The target is an addiction module antidote protein of the HigA family from Burkholderiaceae, and the binder is an antibody Fv.

Target sequence: MADSDFIHPGITVRQNCLERFNLTVTEGAQALGVSRQALTNLLSGKAGISPEMALRLDKAFGGGAETWLQRQLLHDLAKARLRLDELNVVSVVSAQQPALF

Starting binder: VH: EVQLVQSGAEVKKPGASVKVSCKASGYTFTDYLMHWVRQAPGQGLEWIGYINPYTGAETYARKFQGRVTMTADTSTSTVYMELSSLRSEDTAVYYCARSDPDLGDDMAYWGQGTLVTVSS VL: DVQVTQSPSSLSASVGDRVTITCRSSQSPPSPDFDDTLSWYLHKPGKAPQLLIYEASWRASGVPDRFSGSGSGTDFTLTISSLQPEDFATYYCQQIWIGTRTFGQGTKVEIK

Backbone model:
């Protein structure tokens, strides 16, 4: 798991979409076809990149919708791994087969 | 308090260039975009463009593309606007203005204005 | 580019009158979920412009309650409910759009 997976995808949107094209939040929201509040939530990390948002980001700014979704996926997984021990899970594989490890 | 103080009036001949300065104080200079707006005598307000002082990136209105250059000097918290190939129609009061993200990215703070007169 | 047409170009009014100024933008937001990016400014000779209304209907700090903005899409209105002596000025609407900000032509409000 790379340290970059902990970078909120909203930071990448601000840098690669707004700053790269010299846009305000208002103009970025216009380009994406969303409300200013929706974009602000994404930029601040209160909202993630949905499949629809990934398509909007790709159409407006490029970078590939799948790539945007992968950034979100890796971020969510990195955060979830911080609480791995809190997931009360029993291995079915290990219980049925002796571990070779 | 936010203050924007502009350079003094200029008189220029057609074909020359003019460079107007806008010194900012009372806030973090690199956090906010700086706009330029002008008003010719008897005319309405006209937006020229803006600069991001953090990145140095500029956006210009199409009418001014190719004739205007904006720069920012972070060491002096000063924005400059240079307009080249001046014509008599460029006679106007030129304002710098800071946009405010909390006010929908509208221009809430303005300099006092700089009169530029272009006469032959 | 977005074109913004303001009307009337001028009007005469008395203190206490209700004044209405309209603004039409050549482009509308792609959907009803977009914020209206239309603002209103006041400008007096010899002074810097002053922001009155942003996002169609929100008053900027220090702007009196008699100023109100309304409208959506392409049609917007500034209303002054009871004109005061200090309100005689020129009013501009402004549309924010990608890569541009466009002022209306202005409405001069004169004392009758």
């Amino acid at each position: 798991m790379a340290d970059s997976d902990f970078i909120h995808p909203g930071i990448t949107v601000r840098q690669n979409c707004l700053e790269r094209f010299n846009l305000t939040v208002t103009e970025g929201a216009q380009a994406l076809g969303v409300s200013r509040q929706a974009l602000t939530n994404l930029l601040s990390g209160k909202a993630g990149i949905s499949p629809e948002m990934a398509l909007r980001l790709d159409k407006a700014f490029g970078g590939g919708a799948e790539t945007w979704l992968q950034r979100q996926l890796l971020h969510d997984l990195a955060k979830a791994r911080l609480r791995l021990d809190e997931l009360n899970v029993v291995s079915v594989v290990s219980a049925q087969q002796p571990a070779l490890f | 308090e936010v203050q924007l103080v502009q350079s003094g009036a200029e008189v220029k001949k057609p074909g020359a260039s003019v460079k107007v300065s806008c010194k900012a104080s009372g806030y973090t200079f690199t956090d906010y975009l700086m706009h330029w707006v002008r008003q010719a005598p008897g005319q309405g307000l006209e937006w020229i463009g803006y600069i991001n002082p953090y990145t140095g990136a500029e956006t210009y209105a199409r009418k001014f593309q190719g004739r205007v250059t904006m720069t920012a000097d972070t060491s002096t918290s000063t924005v400059y606007m240079e307009l080249s190939s001046l014509r008599s129609e460029d006679t106007a009061v030129y304002y710098c203005a800071r946009s405010d993200p909390d006010l929908g990215d509208d221009m809430a703070y303005w300099g006092q204005g700089t009169l530029v007169t272009v006469s032959s | 580019d977005v074109q913004v047409t303001q009307s009337p170009s001028s009007l005469s009014a008395s203190v206490g009158d209700r004044v209405t100024i309209t603004c039409r933008s050549s482009q509308s937001p792609p959907s009803p979920d977009f914020d209206d990016t239309l603002s209103w400014y006041l400008h007096k000779p010899g002074k810097a412009p002053q922001l009155l209304i942003y996002e169609a209907s929100w008053r900027a700090s220090g702007v009196p309650d008699r100023f109100s903005g309304s409208g959506s899409g392409t049609d917007f209105t500034l209303t002054i409910s009871s004109l005061q002596p200090e309100d005689f000025a020129t009013y501009y609407c402004q549309q924010i759009w990608i890569g541009t900000r466009t002022f209306g032509q202005g409405t001069k409000v004169e004392i009758k």

Numbering is sequential along each chain. HC and LC mark the binder's heavy and light chains, and residues without a chain label belong to the target.

The site is a stretch of helices and loops running roughly from Glu19 to Arg36. In the starting design, our first baseline, the HC meets Asn22, Thr24 and Thr26, the LC gathers around Gln30, and both reach Glu27 and Arg36. All structures and binding outcomes described here are computed predictions, not measurements.

## Trial 1: HC A57Q

After HC A57Q, the binder likely binds more loosely. HC Ala57, in CDR-H2, rests against Asn22 and hydrogen-bonds to it through its own backbone. The glutamine variant cannot be placed reliably on the target, so no new contacts explain the loss. The baseline keeps alanine.

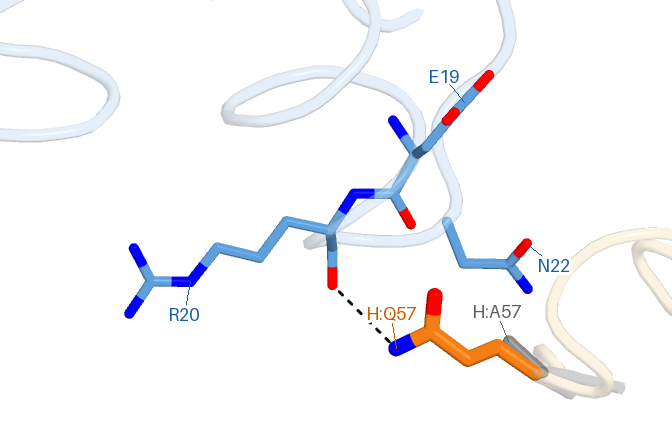
HC A57Q is shown with the old side chain in gray, the new one in orange, and target Glu19, Arg20 and Asn22 in blue. In every panel, a dashed line is a polar contact in that particular model; the text follows the consensus of the predictions, so the two can differ.

## Trial 2: HC Y50K

Once HC Y50K is introduced, the predicted interaction weakens. HC Tyr50, also in CDR-H2, hydrogen-bonds to Glu27 and the backbone of Asn22. Lysine could in principle pair with Glu27, but its position is uncertain. A flexible chain probably bridges the two partners less well than a rigid phenol, and tyrosine stays.

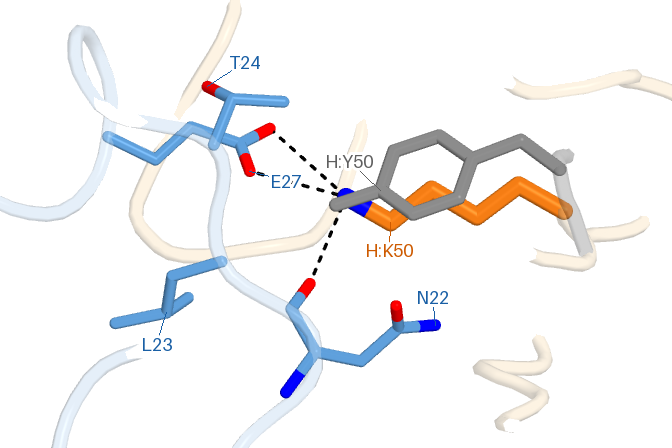
HC Y50K appears with target Asn22, Leu23, Thr24 and Glu27.

## Trial 3: LC F34V

In predicted binding, LC F34V is a large improvement over the baseline. LC Phe34, in CDR-L1, lies against Gln30 and Gly33; valine keeps both contacts and adds the target's own Val34. Elsewhere, HC Thr55 meets Glu19, LC Ile98 meets Glu27, and LC Glu55 forms a salt bridge with Arg36. Removing the bulky ring may let the surfaces settle together. This variant becomes the baseline.

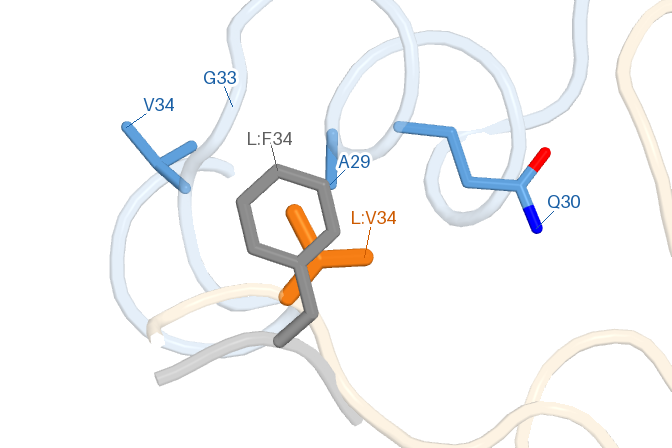
LC F34V is drawn beside target Ala29, Gln30, Gly33 and Val34.

## Trial 4: LC E55S + I98R

If you make LC E55S + I98R, predicted binding drops sharply. Serine removes the CDR-L2 charge that pairs with Arg36, while arginine replaces a CDR-L3 isoleucine nestled against Glu27, Gln30 and Ala31. No dependable complex emerges, and either substitution could be responsible. Neither is kept.

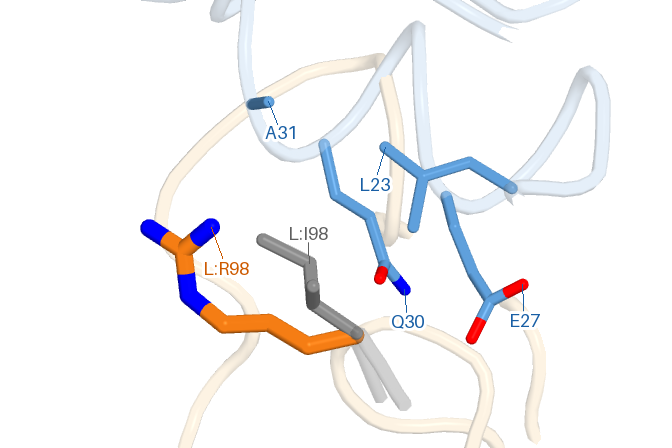
LC I98R is laid onto the baseline pose near target Leu23, Glu27, Gln30 and Ala31.

## Trial 5: HC P101E + LC I98H

After HC P101E + LC I98H, the binder likely binds far more loosely. In the baseline, the backbone of HC Pro101 in CDR-H3 hydrogen-bonds to Arg36. Glutamate might loosen that loop, and polar histidine might fit poorly where LC Ile98 sits, but the variant's geometry is unresolved. The baseline stands.

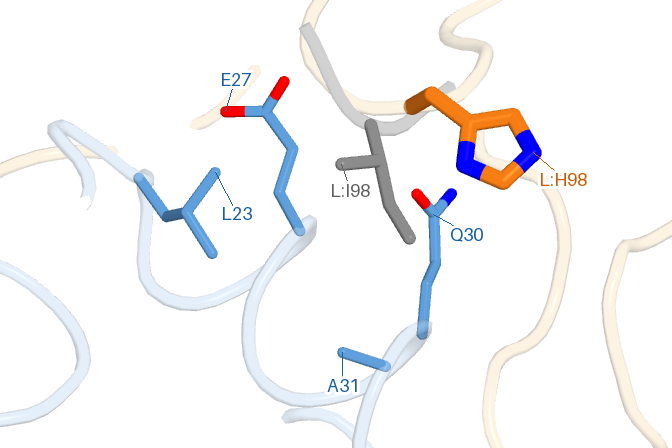
LC I98H is superposed on the baseline pose with target Leu23, Glu27, Gln30 and Ala31.

## Trial 6: LC S31N

With LC S31N introduced, the modelled interaction persists essentially unaltered. Serine and asparagine both hydrogen-bond from CDR-L1 to the backbone of Gly33, suggesting that either small, neutral donor serves. LC Ile96 loses contact with Thr26 at no evident cost. Serine is retained.

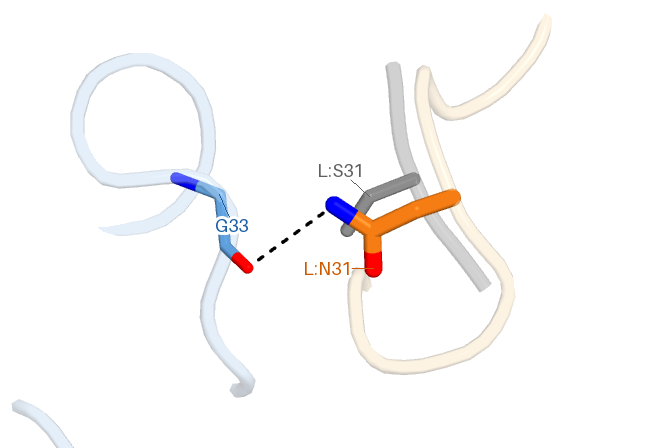
LC S31N is shown next to target Gly33.

## Trial 7: HC A57L + E58A

In terms of computed binding, HC A57L + E58A improves on the baseline. In the current baseline, HC Ala57 only leans on Asn22; leucine does so with a backbone hydrogen bond as well. HC position 58 merely grazes Asn22 before and after. HC Tyr50 gains packing against Asn22, while LC Ile98 loses Glu27. A snugger fit around Asn22 is plausible, although neither substitution is tested alone. Both enter the baseline.

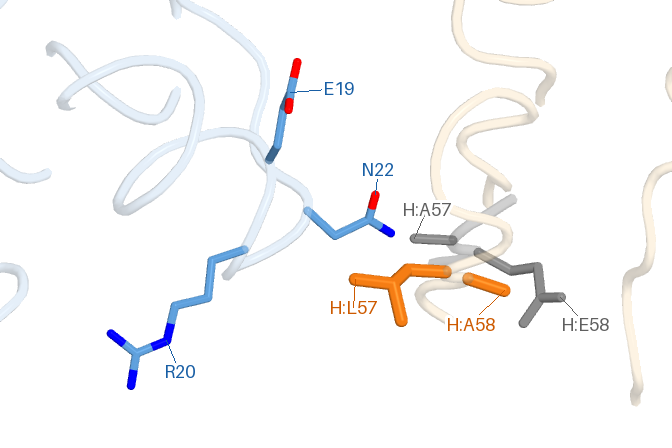
HC A57L + E58A appears with target Glu19, Arg20 and Asn22.

## Trial 8: LC D35H + I98H

If you make LC D35H + I98H, expected binding falls steeply. The pair replaces the CDR-L1 aspartate that hydrogen-bonds to the Arg36 backbone and the isoleucine that covers Gln30 and Ala31. Without a trustworthy model of the complex, the loss cannot be apportioned. Both are discarded.

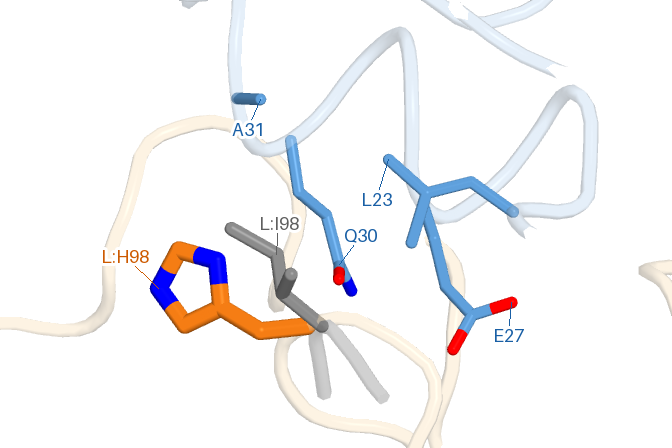
LC I98H is overlaid on the baseline pose beside target Leu23, Glu27, Gln30 and Ala31.

## Trial 9: LC V34A

After LC V34A, the binder likely binds about as before. Valine's packing against Gln30, Gly33 and target Val34 gives way to faint contact with Gly33, Val34 and Ser35. New contacts may compensate: LC Pro30 with Gln30, LC Ser31 with Gly33, and HC Tyr50 with Glu27. Avoiding phenylalanine's bulk thus seems to matter more than valine's particular shape. The baseline keeps valine.

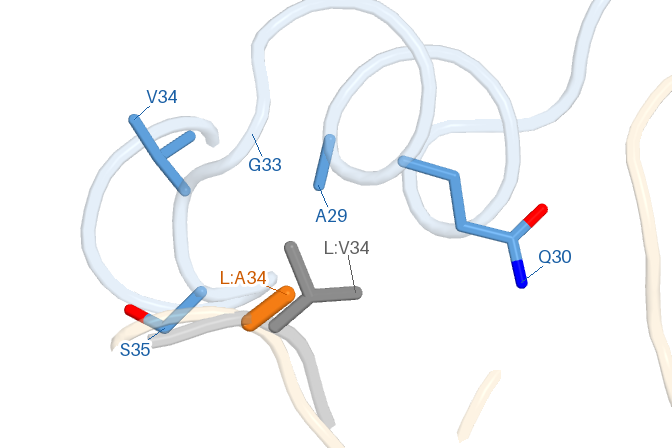
LC V34A is drawn with target Ala29, Gln30, Gly33, Val34 and Ser35.

## Trial 10: LC D35Y

Once LC D35Y is introduced, the predicted interaction weakens greatly. Tyrosine lies against Arg36 but gives up aspartate's hydrogen bond to that residue's backbone, and HC Gly104 loses its bond to Thr26. Added packing by LC Pro30 and LC Asp33 apparently cannot replace these polar links. Aspartate stays.

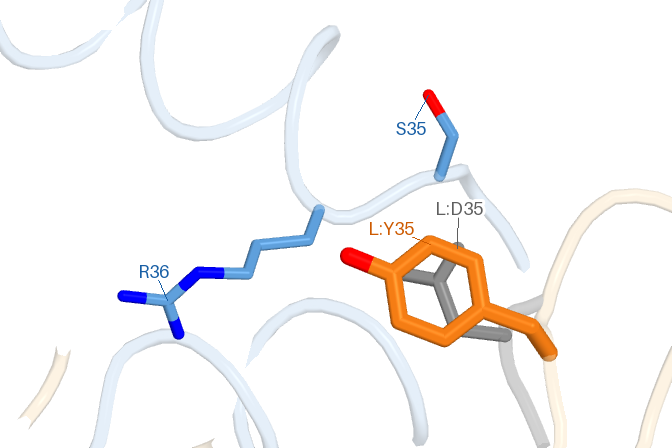
LC D35Y is shown beside target Ser35 and Arg36.

## Trial 11: HC L57I + LC S31D

For predicted binding, HC L57I + LC S31D is a long step backward. Isoleucine still touches Asn22 but lacks leucine's backbone hydrogen bond, while aspartate trades serine's bond to Gly33 for a salt bridge with Arg36. The binder shifts, separating HC Tyr54 from Glu19 and LC Val34 from target Val34. A new charge pair can evidently accompany a poorer overall fit. Either substitution may be at fault, and neither is adopted.

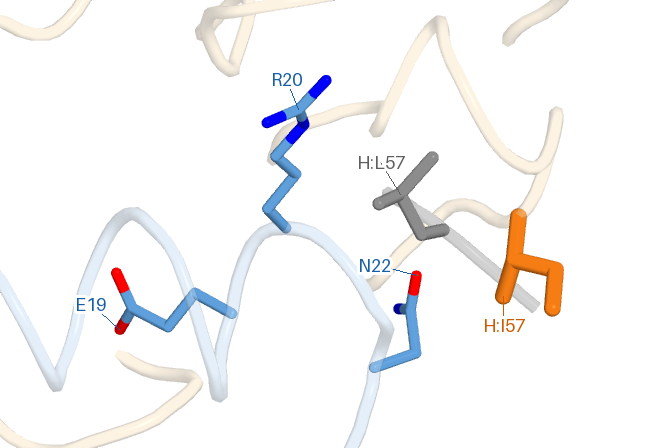
HC L57I appears near target Glu19, Arg20 and Asn22.

## Trial 12: HC P101L

If you make HC P101L, computed binding roughly stays put. Leucine only brushes Arg36, where proline makes a backbone hydrogen bond. HC Gly104 and HC Asp105 lose bonds to Thr26, and HC Tyr50 moves its packing from Asn22 to Thr24. Meanwhile Arg14 gains a salt bridge with HC Asp102 and contact with HC Leu103. The changes seem to cancel, and proline remains.

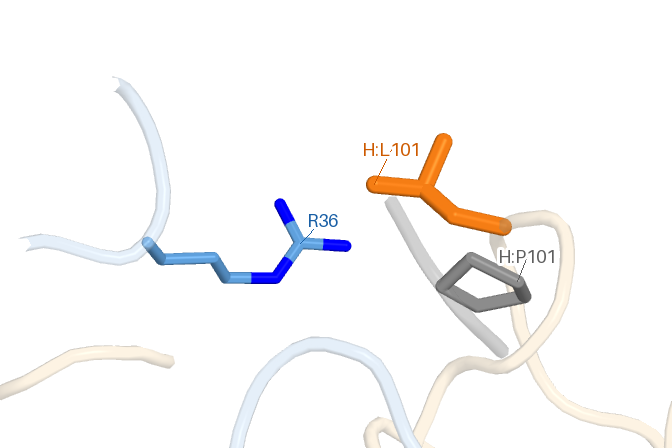
HC P101L is drawn with target Arg36.

## Trial 13: LC D35S

After LC D35S, the binder likely holds the target more loosely. Serine makes no lasting contact, and the bond to the Arg36 backbone disappears, although LC Pro30, LC Asp33 and LC Ile98 gain packing. Since small and large replacements both lose ground, the carboxylate itself probably matters, as a good acceptor for a backbone amide. The baseline is unchanged.

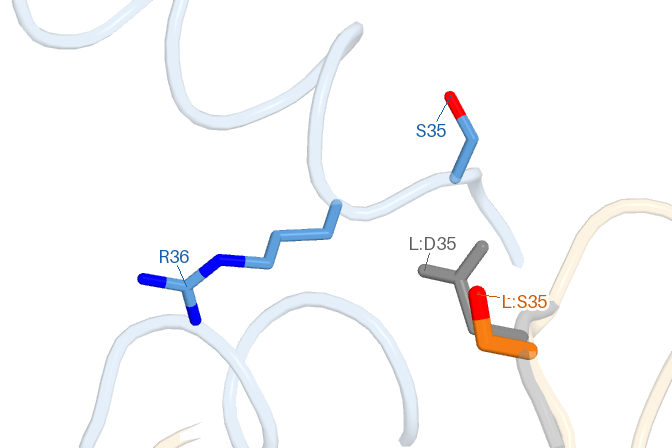
LC D35S is shown with target Ser35 and Arg36.

## Trial 14: HC L33F

Once HC L33F is introduced, the modelled interaction strengthens. In CDR-H1, leucine reaches only Thr24, whereas phenylalanine spans Asn22, Leu23 and Thr24. HC Tyr50 also gains packing against Thr24 and Glu27, and HC Asp105 adds a hydrogen bond to the Val25 backbone. The broad ring appears to cover this target loop more fully, and it joins the baseline.

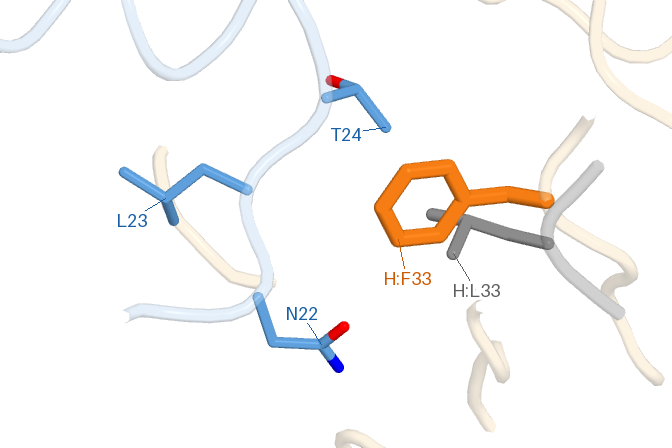
HC L33F appears beside target Asn22, Leu23 and Thr24.

## Trial 15: LC D33N + W97R

In predicted binding, LC D33N + W97R is neither a gain nor a loss. LC position 33 bonds to Ser35 backbone to backbone, a link that asparagine preserves. In CDR-L3, arginine only skims Glu27 and Gln30, where tryptophan presses against Gln30. LC Ile98 regains Glu27, perhaps offsetting this, while LC Val34 loses target Val34. The pair is not carried forward.

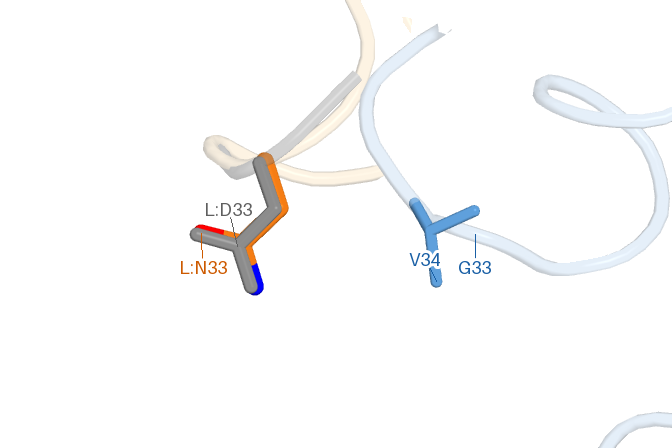
LC D33N is drawn near target Gly33 and Val34.

## Trial 16: HC L57Y + LC G99D

If you make HC L57Y + LC G99D, expected binding goes far down. Tyrosine may crowd Asn22 where leucine fits, and aspartate may repel Glu27, to which the backbone of LC Gly99 bonds. Both ideas are conjecture, because the variant has no well-defined placement on the target. The baseline holds.

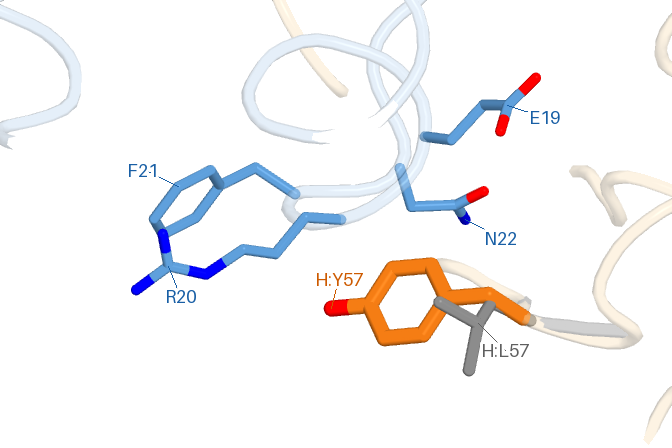
HC L57Y is laid onto the baseline pose with target Glu19, Arg20, Phe21 and Asn22.

## The resulting design

The best design is that of trial 14, combining HC L33F + A57L + E58A with LC F34V. It is predicted to bind far better than the start, and its interface is modelled with confidence.

Final binder: VH: EVQLVQSGAEVKKPGASVKVSCKASGYTFTDYFMHWVRQAPGQGLEWIGYINPYTGLATYARKFQGRVTMTADTSTSTVYMELSSLRSEDTAVYYCARSDPDLGDDMAYWGQGTLVTVSS VL: DVQVTQSPSSLSASVGDRVTITCRSSQSPPSPDVDDTLSWYLHKPGKAPQLLIYEASWRASGVPDRFSGSGSGTDFTLTISSLQPEDFATYYCQQIWIGTRTFGQGTKVEIK

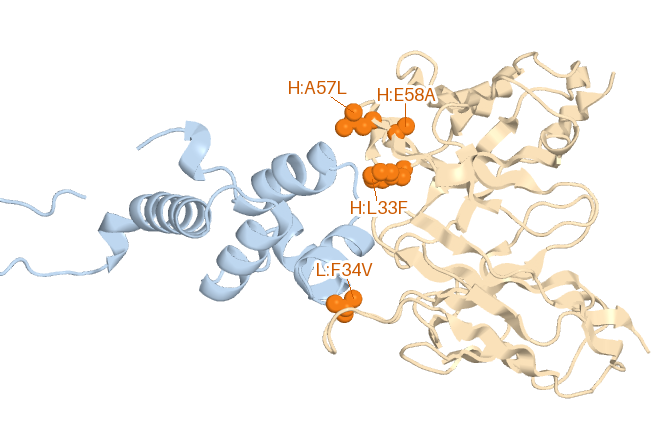
The final complex shows the target in pale blue, the binder in pale orange, and side chains that differ from the start as orange spheres.

The predictions favor close packing along the target loop from Asn22 to Thr24: an aromatic ring at HC 33, a hydrogen-bonding tyrosine at HC 50, and leucine at HC 57, tested together with alanine at HC 58. Near Gly33 they favor a small nonpolar side chain at LC 34 and accept serine or asparagine at LC 31. Arg36 is best served by aspartate at LC 35, with glutamate at LC 55 supplying a salt bridge. Along the helix, the favored design keeps HC Asp105 at Thr26, isoleucine at LC 98 and glycine at LC 99, although HC 105 is never varied and the evidence for LC 55, 98 and 99 comes only from paired substitutions.

The predictions argue against phenylalanine at LC 34, tyrosine or serine at LC 35, lysine at HC 50 and glutamine at HC 57, and more tentatively against polar or charged residues at LC 98 and 99. Added contact appears most useful when the surrounding hydrogen bonds survive.